The target is a NifU family protein from Ignisphaera: MYRDNKFKLSYNEIKKALSNAEELYNRYRSPEAISKVVKVDGDKITVLFEGHFCKSCGVNDWIEDFKYILSDIGIEAEIIDIIEPSDVDAFWRIGVFKLKNIIYNKR

The starting antibody Fv, numbered sequentially along each chain: VH: QVQLQQSGPRLVRPSQTLSLTCAISGDSVTNSDYAWSWIRQSPSRGLEWLGRTYYGSKWKDDYAVSVKSRITVNPDTSRNQFTLQLNSVTPEDTALYYCARTPQYIVFTPTEIEYWGQGTLVTVSS VL: QSALTQPASVSGSPGQSITISCTGTSSDIGFGFGVSWYQQHPDKAPKVLLYEVSKRPSGVSSRFSGSKSGNTASLTISGLQAEDQADYHCSSLSVSLKYVFGGGTKLTVL

Every structure here is a computational prediction, and every outcome is calculated from its interface rather than measured.

## Variant 1: VH 106

VH Ile106, in CDR-H3, has no consistent contact with the target. What comes of changing Ile106 to Val?

Prediction: The modelled interaction is essentially unchanged, so the starting design remains the reference, the best design so far. The valine grazes target Val38, while VH Val107 gains contact with target Lys39 and VL Ser27 hydrogen-bonds to target Trp92. These additions bring no clear advantage.

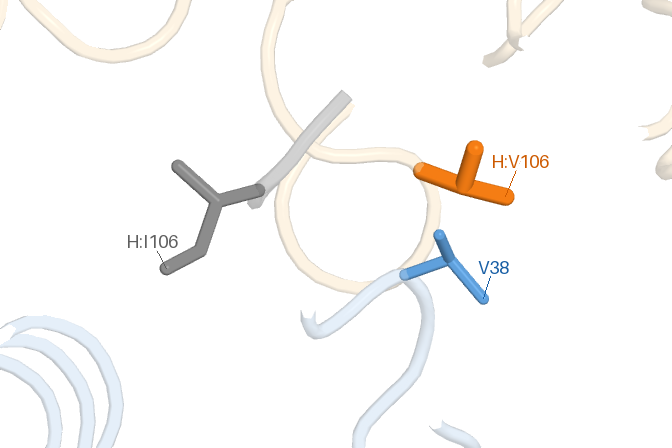
VH Ile106 to Val near target Val38, with the old binder overlaid on the new pose, the old side chain gray, the new one orange and the target blue. Only one of the repeated predictions is pictured each time, with dashes for its possible hydrogen bonds; the text goes by what most predictions agree on, which may be fewer bonds.

## Variant 2: VH 106 and VL 97

VL Leu97 rests against target Lys36, Val38 and Leu48. What if VL Leu97 to Lys is paired with VH Ile106 to Thr?

Prediction: The variant underperforms badly in silico and is dropped. It cannot be placed reliably on the target. A charge beside hydrophobic Val38 and Leu48 is a plausible cause, though the threonine may contribute.

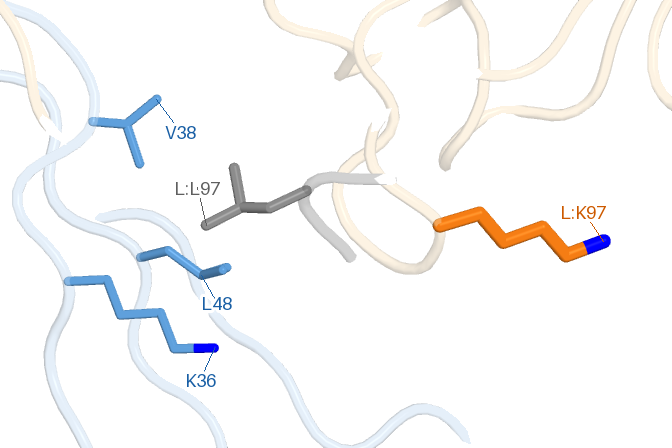
VL Leu97 to Lys, overlaid on the earlier pose, with target Lys36, Val38 and Leu48.

## Variant 3: VH 56

VH Gly56, in CDR-H2, has no side chain and no steady partner on the target. How does Gly56 to Lys fare?

Prediction: The modelled interaction gets stronger, and this becomes the reference. The lysine forms a salt bridge with Glu22 on a target helix. The gain probably comes from reaching a charge that glycine could not.

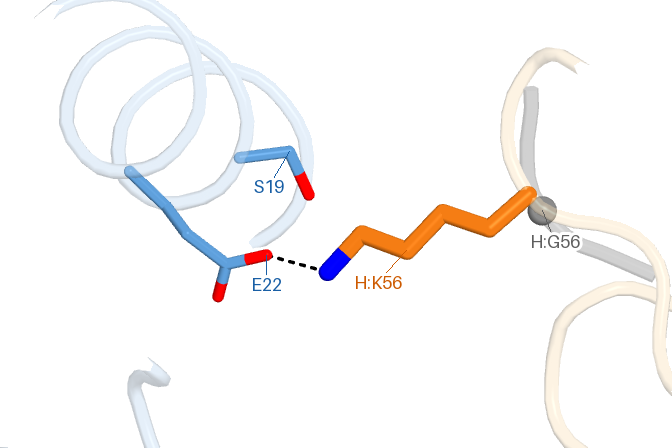
VH Gly56 to Lys, with target Ser19 and Glu22.

## Variant 4: VH 32, VL 26 and VL 33

VH Ser32 hydrogen-bonds to target Lys15, VL Ser26 brushes target Ser86, and VL Phe33 lies against target Val38 and Ile94. What follows from VH Ser32 to Arg, VL Ser26 to Asn and VL Phe33 to Val?

Prediction: The combination is far inferior by the score, and the reference stands. No reliable binding arrangement emerges. Arginine may repel Lys15, and valine may be too short for the hydrophobic patch, but these effects cannot be separated.

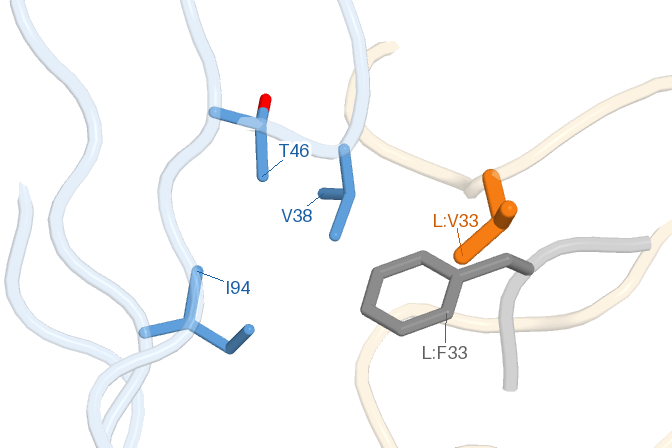
VL Phe33 to Val, with target Val38, Thr46 and Ile94.

## Variant 5: VH 108 and VL 31

VH Phe108 contacts target Tyr11 and Lys15, with a backbone hydrogen bond to Tyr11. VL Phe31 sits against target Ile83 and Trp92. What happens with VH Phe108 to Ile and VL Phe31 to Ala?

Prediction: The pair outperforms the reference in silico, and both are carried forward. The isoleucine keeps both interactions with Tyr11 and trades Lys15 for target Val40. The alanine retains only Trp92, and VL Leu97 loses target Lys36. A branched side chain may fit better between Tyr11 and Val40, but the contacts do not clearly explain the gain.

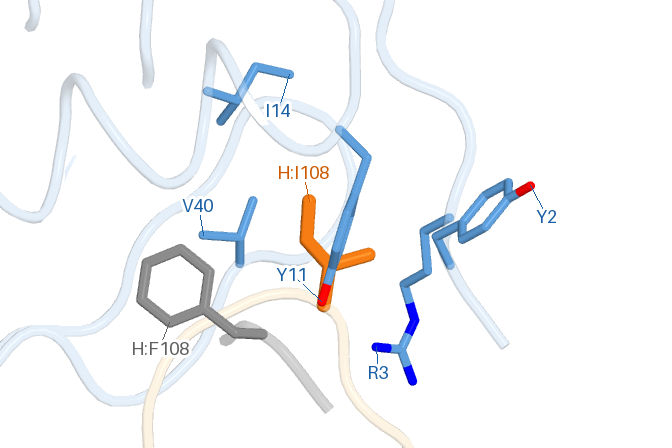
VH Phe108 to Ile, old binder overlaid on the new pose, with target Tyr11, Ile14 and Val40.

## Variant 6: VH 105 and VL 27

VH Tyr105 leans on target Lys36 and Val38, while VL Ser27 just reaches target Trp92. How does the interface respond to VH Tyr105 to Trp and VL Ser27 to Tyr?

Prediction: The modelled interaction gets much weaker, so neither is kept. The antibody shifts, putting the new tryptophan against target Lys15, Val37 and Val40, and the new tyrosine against Trp92. VH Ile108 loses its hydrogen bond to target Tyr11, and VL Leu97 exchanges target Leu48 for Lys36. The added bulk probably forces a poorer overall fit.

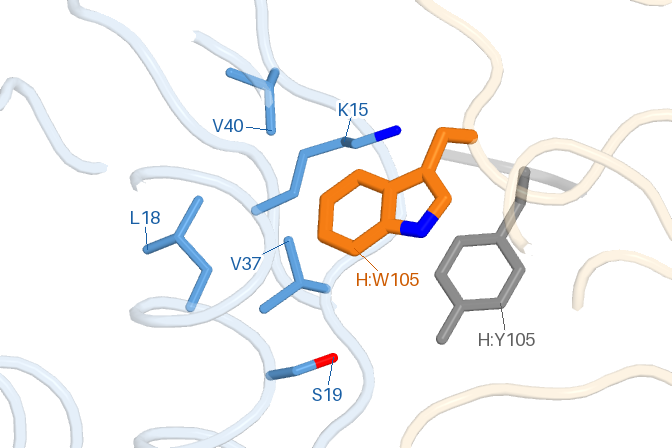
VH Tyr105 to Trp, old binder overlaid on the new pose, with target Lys15, Val37 and Val40.

## Variant 7: VH 32

In the current reference, VH Ser32 only skims target Lys15. What does Ser32 to Asp do?

Prediction: The variant is about level by the score, and the reference stays. The aspartate makes a salt bridge and a backbone hydrogen bond with Lys15. The cost of pulling water away from the charges may offset their attraction.

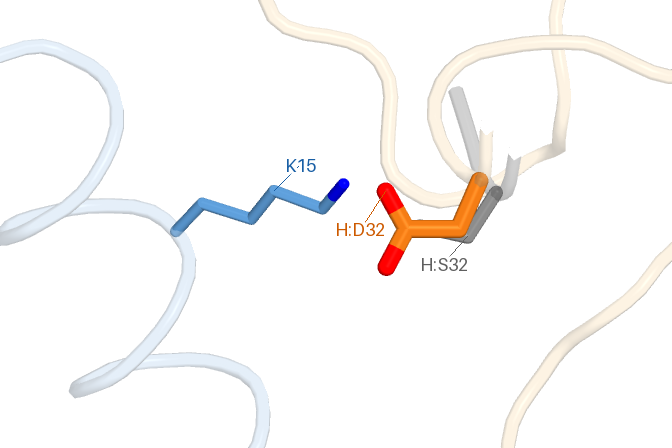
VH Ser32 to Asp, with target Lys15.

## Variant 8: VH 56, VH 109 and VL 97

VH Lys56 pairs with target Glu22, VH Thr109 has no steady contact, and VL Leu97 covers target Val38 and Leu48. What is the effect of VH Lys56 to Asn, VH Thr109 to Val and VL Leu97 to Trp?

Prediction: This set underperforms in silico and is left behind. The pose moves, and the asparagine merely brushes target Ser19. The new valine finds no partner, the tryptophan meets target Lys36 and Val38, and VL Ser26 hydrogen-bonds to the backbone of target Ser86. Losing the salt bridge and the Leu48 contact could both matter.

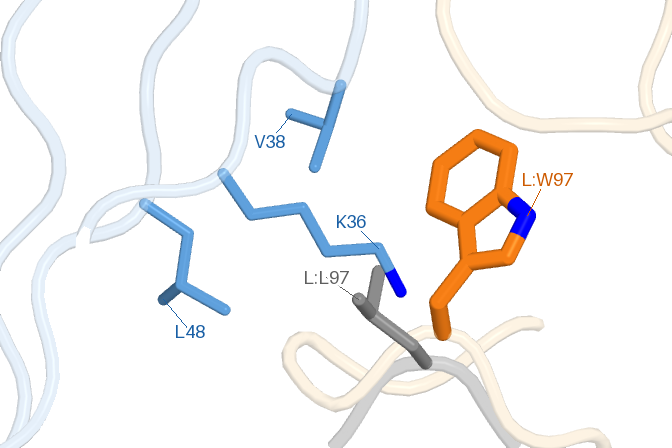
VL Leu97 to Trp, with target Lys36, Val38 and Leu48.

## Variant 9: VH 32, 106 and 112

VH Ser32 lightly touches target Lys15, VH Ile106 now contacts target Ser19 and Val37, and VH Glu112 has no stable partner. What about Ser32 to Asp, Ile106 to Val and Glu112 to Ser together?

Prediction: The result is superior by the score, and all three enter the reference. The aspartate again bonds with Lys15, the valine keeps Val37, and the new serine makes no steady contact. VH Asp33 settles against target Tyr11 as VH Ile108 loses its hydrogen bond there. The first two substitutions were each neutral earlier, which suggests a role for removing the glutamate's charge or for the combination.

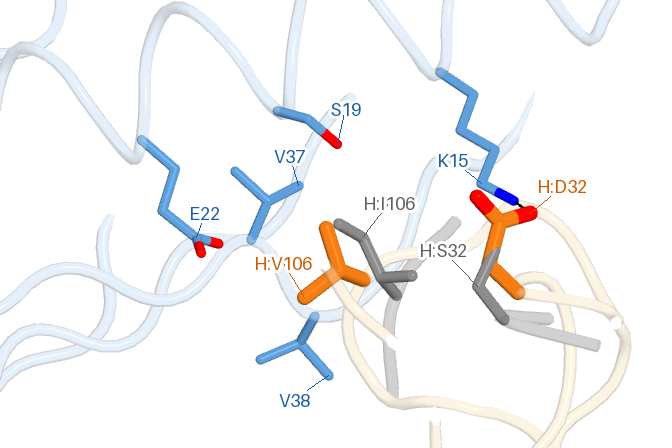
VH Ile106 to Val and Ser32 to Asp, with target Lys15, Ser19 and Val37.

## Variant 10: VH 32 and VL 26

VH Asp32 holds target Lys15 through a salt bridge and a backbone hydrogen bond, and VL Ser26 grazes target Ser86. How do VH Asp32 to Gly and VL Ser26 to Gly fare?

Prediction: The modelled interaction gets weaker, leaving the reference in place. VH Gly32 lets go of Lys15, and VL Gly26 only skims target Trp92. VH Asp33 also loses target Tyr11, and VL Ala31 loses Trp92. The glycines may loosen both loops, spreading the cost to their neighbours.

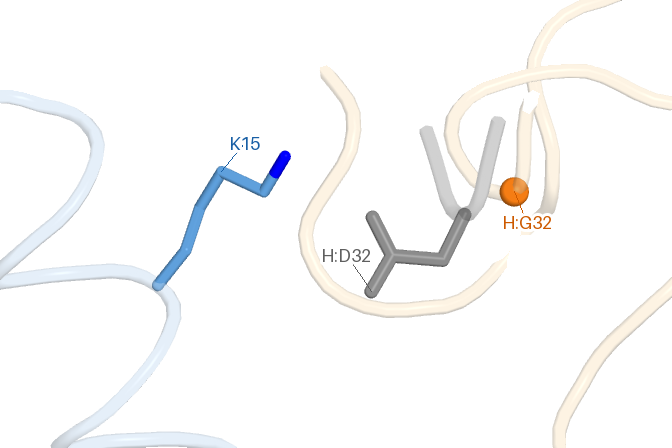
VH Asp32 to Gly, with target Lys15.

## Variant 11: VH 105 and VL 52

VH Tyr105 lies against target Lys36, and VL Glu52 has a glancing contact with target Lys39. Where do VH Tyr105 to Ser and VL Glu52 to Tyr lead?

Prediction: The variant underperforms by a wide margin in silico and is set aside. The serine scarcely reaches target Val37 and Val38, and the new tyrosine has no steady contact. VL Ser27 gains hydrogen bonds to target Asp87, which apparently cannot make up for removing a ring beside Lys36 and an acid near Lys39.

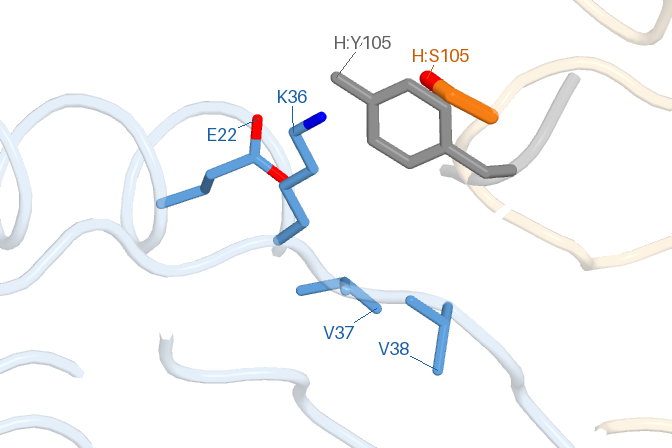
VH Tyr105 to Ser, with target Lys36, Val37 and Val38.

## Variant 12: VH 33 and 109

VH Asp33 forms a salt bridge with target Lys15 and both touches and hydrogen-bonds to target Tyr11, which VH Thr109 brushes. What results from Asp33 to Lys with Thr109 to Tyr?

Prediction: The pair is inferior by the score and is not kept. The new lysine only grazes Lys15, while the new tyrosine meets target Lys39. VH Asp32 loses its salt bridge too, and VL Ala31 loses target Trp92. Placing a positive charge beside Lys15 is the likely problem.

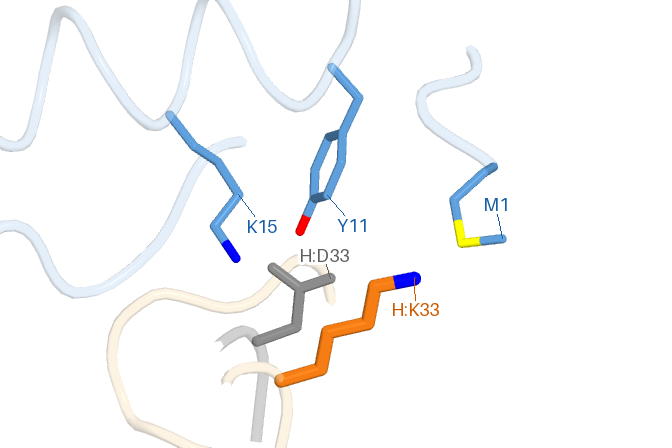
VH Asp33 to Lys, with target Met1, Tyr11 and Lys15.

## Variant 13: VH 33

VH Asp33 engages target Tyr11 and Lys15. What happens with Asp33 to Asn, which has a similar shape but no charge?

Prediction: The modelled interaction gets weaker, so the aspartate stays. Asparagine offers Lys15 a hydrogen bond in place of the salt bridge and loses Tyr11. As the only substitution, it suggests that the negative charge itself matters here.

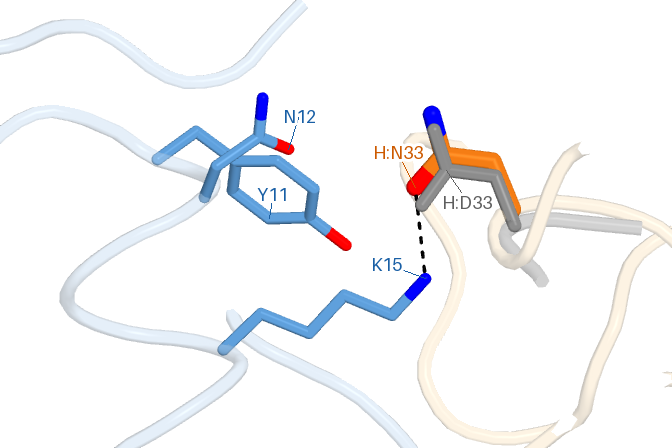
VH Asp33 to Asn, with target Tyr11, Asn12 and Lys15.

## Variant 14: VH 56, VH 106 and VL 33

VH Lys56 pairs with target Glu22, VH Val106 touches target Val37, and VL Phe33 covers target Val38, Thr46 and Ile94. How do VH Lys56 to Glu, VH Val106 to Gly and VL Phe33 to Leu compare?

Prediction: Together they outperform the reference in silico and replace it. The glutamate forms a salt bridge with target Lys36, despite lying near the like-charged Glu22. The glycine makes a backbone-to-backbone hydrogen bond with Val38, and the leucine keeps Val38 and Ile94. VL Ser26 nestles against target Pro85 and Ser86, hydrogen-bonding to the latter's backbone. Glycine may let CDR-H3 lie closer to the target strand, though no single substitution can take the credit.

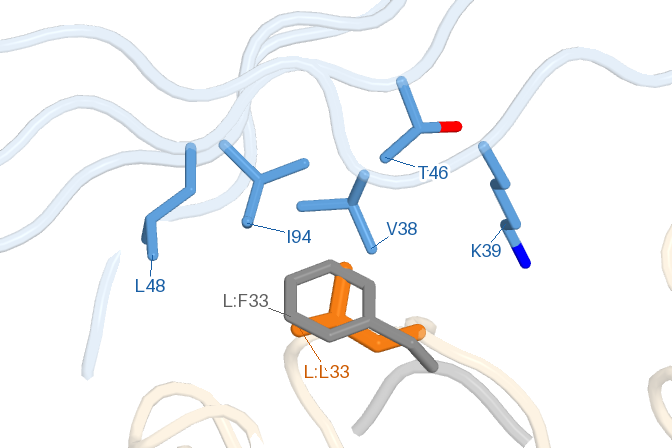
VL Phe33 to Leu, with target Val38, Thr46 and Ile94.

## Variant 15: VL 95 and 97

In CDR-L3, VL Val95 contacts target Leu48 and Trp92, and VL Leu97 contacts target Val38. What do Val95 to Ile and Leu97 to Phe bring?

Prediction: By the score the variant is far inferior, and the reference holds. The isoleucine keeps the same partners, and the phenylalanine spans target Lys36, Val38 and Leu48. VL Ser27 loses its hydrogen bond to Trp92, while VL Leu33 loses target Ile94 and gains a backbone hydrogen bond to target Lys39. The extra bulk may displace neighbouring CDR-L1.

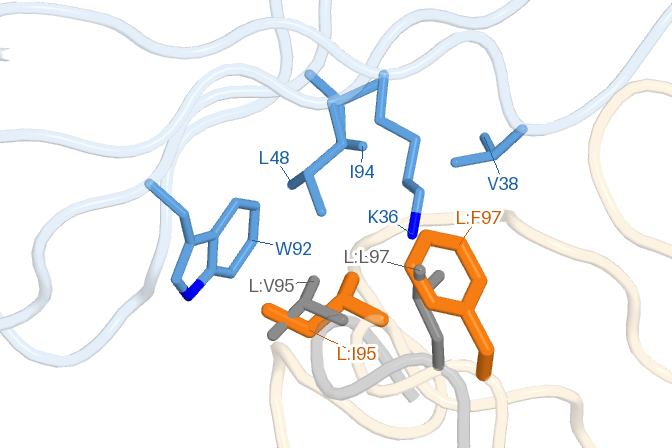
VL Val95 to Ile and Leu97 to Phe, with target Lys36, Val38, Leu48, Trp92 and Ile94.

## Variant 16: VH 33, 105 and 110

VH Asp33 engages target Tyr11 and Lys15, VH Tyr105 rests on target Lys36 and Val38, and VH Pro110 meets target Lys39 and Asp41. What follows from Asp33 to Tyr, Tyr105 to Ser and Pro110 to Trp?

Prediction: The modelled interaction gets weaker, and none is carried forward. The new tyrosine touches Tyr11 without the salt bridge, the serine only skims target Lys36 through Val38, and the tryptophan has no steady partner. VL Glu52 also stops resting against Lys39. Several of these losses probably share the blame.

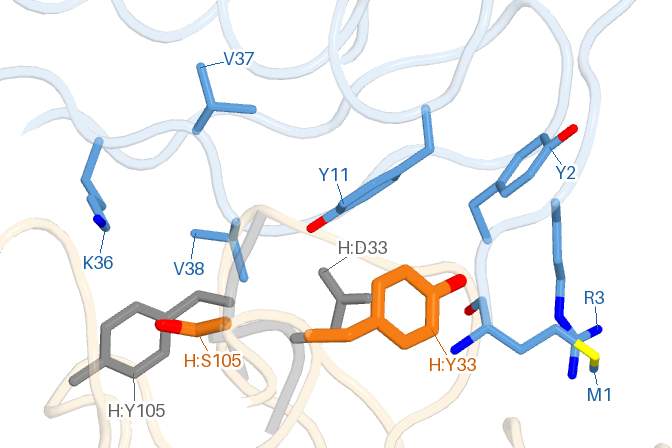
VH Asp33 to Tyr and Tyr105 to Ser, with target Tyr11, Lys36, Val37 and Val38.

## What the predictions favor

Variant 14 is the best overall, far superior to the start by the score, with a confidently predicted interface. It carries VH Ser32 to Asp, Gly56 to Glu, Ile106 to Gly, Phe108 to Ile and Glu112 to Ser, plus VL Phe31 to Ala and Phe33 to Leu.

Its sequence: VH: QVQLQQSGPRLVRPSQTLSLTCAISGDSVTNDDYAWSWIRQSPSRGLEWLGRTYYESKWKDDYAVSVKSRITVNPDTSRNQFTLQLNSVTPEDTALYYCARTPQYGVITPTSIEYWGQGTLVTVSS VL: QSALTQPASVSGSPGQSITISCTGTSSDIGAGLGVSWYQQHPDKAPKVLLYEVSKRPSGVSSRFSGSKSGNTASLTISGLQAEDQADYHCSSLSVSLKYVFGGGTKLTVL

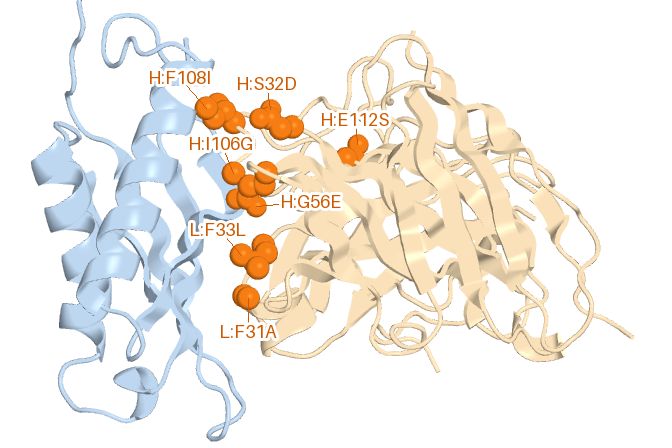
The final complex, with the target pale blue, the binder pale orange and side chains that differ from the start as orange spheres.

The predictions favor acidic side chains facing the target's lysines. The clearest case is VH Asp33 at target Lys15, joined by VH Asp32, whose introduction alone makes little difference. VH 56 appears to suit a long charged side chain, either lysine reaching target Glu22 or glutamate reaching target Lys36. VL Glu52 and Lys55 complement target Lys39 and Asp41.

In the favored CDR-H3, VH Gly106, Val107 and Thr109 bond backbone to backbone with the target strand at Val38 and Val40. Around them, VH Tyr105 covers target Lys36 and Val38, VH Ile108 fits against target Tyr11 and Val40, and VH Pro110 meets target Lys39 and Asp41. The target's hydrophobic surface of Val38, Leu48, Trp92 and Ile94 is best matched by modest aliphatic side chains: VL Ala31, Leu33, Val95 and Leu97.

The predictions argue against removing the charge at VH 33. With less certainty, because these substitutions came in groups, they also disfavor arginine or glycine at VH 32, serine or tryptophan at VH 105, valine at VL 33, and lysine or a bulky aromatic at VL 97.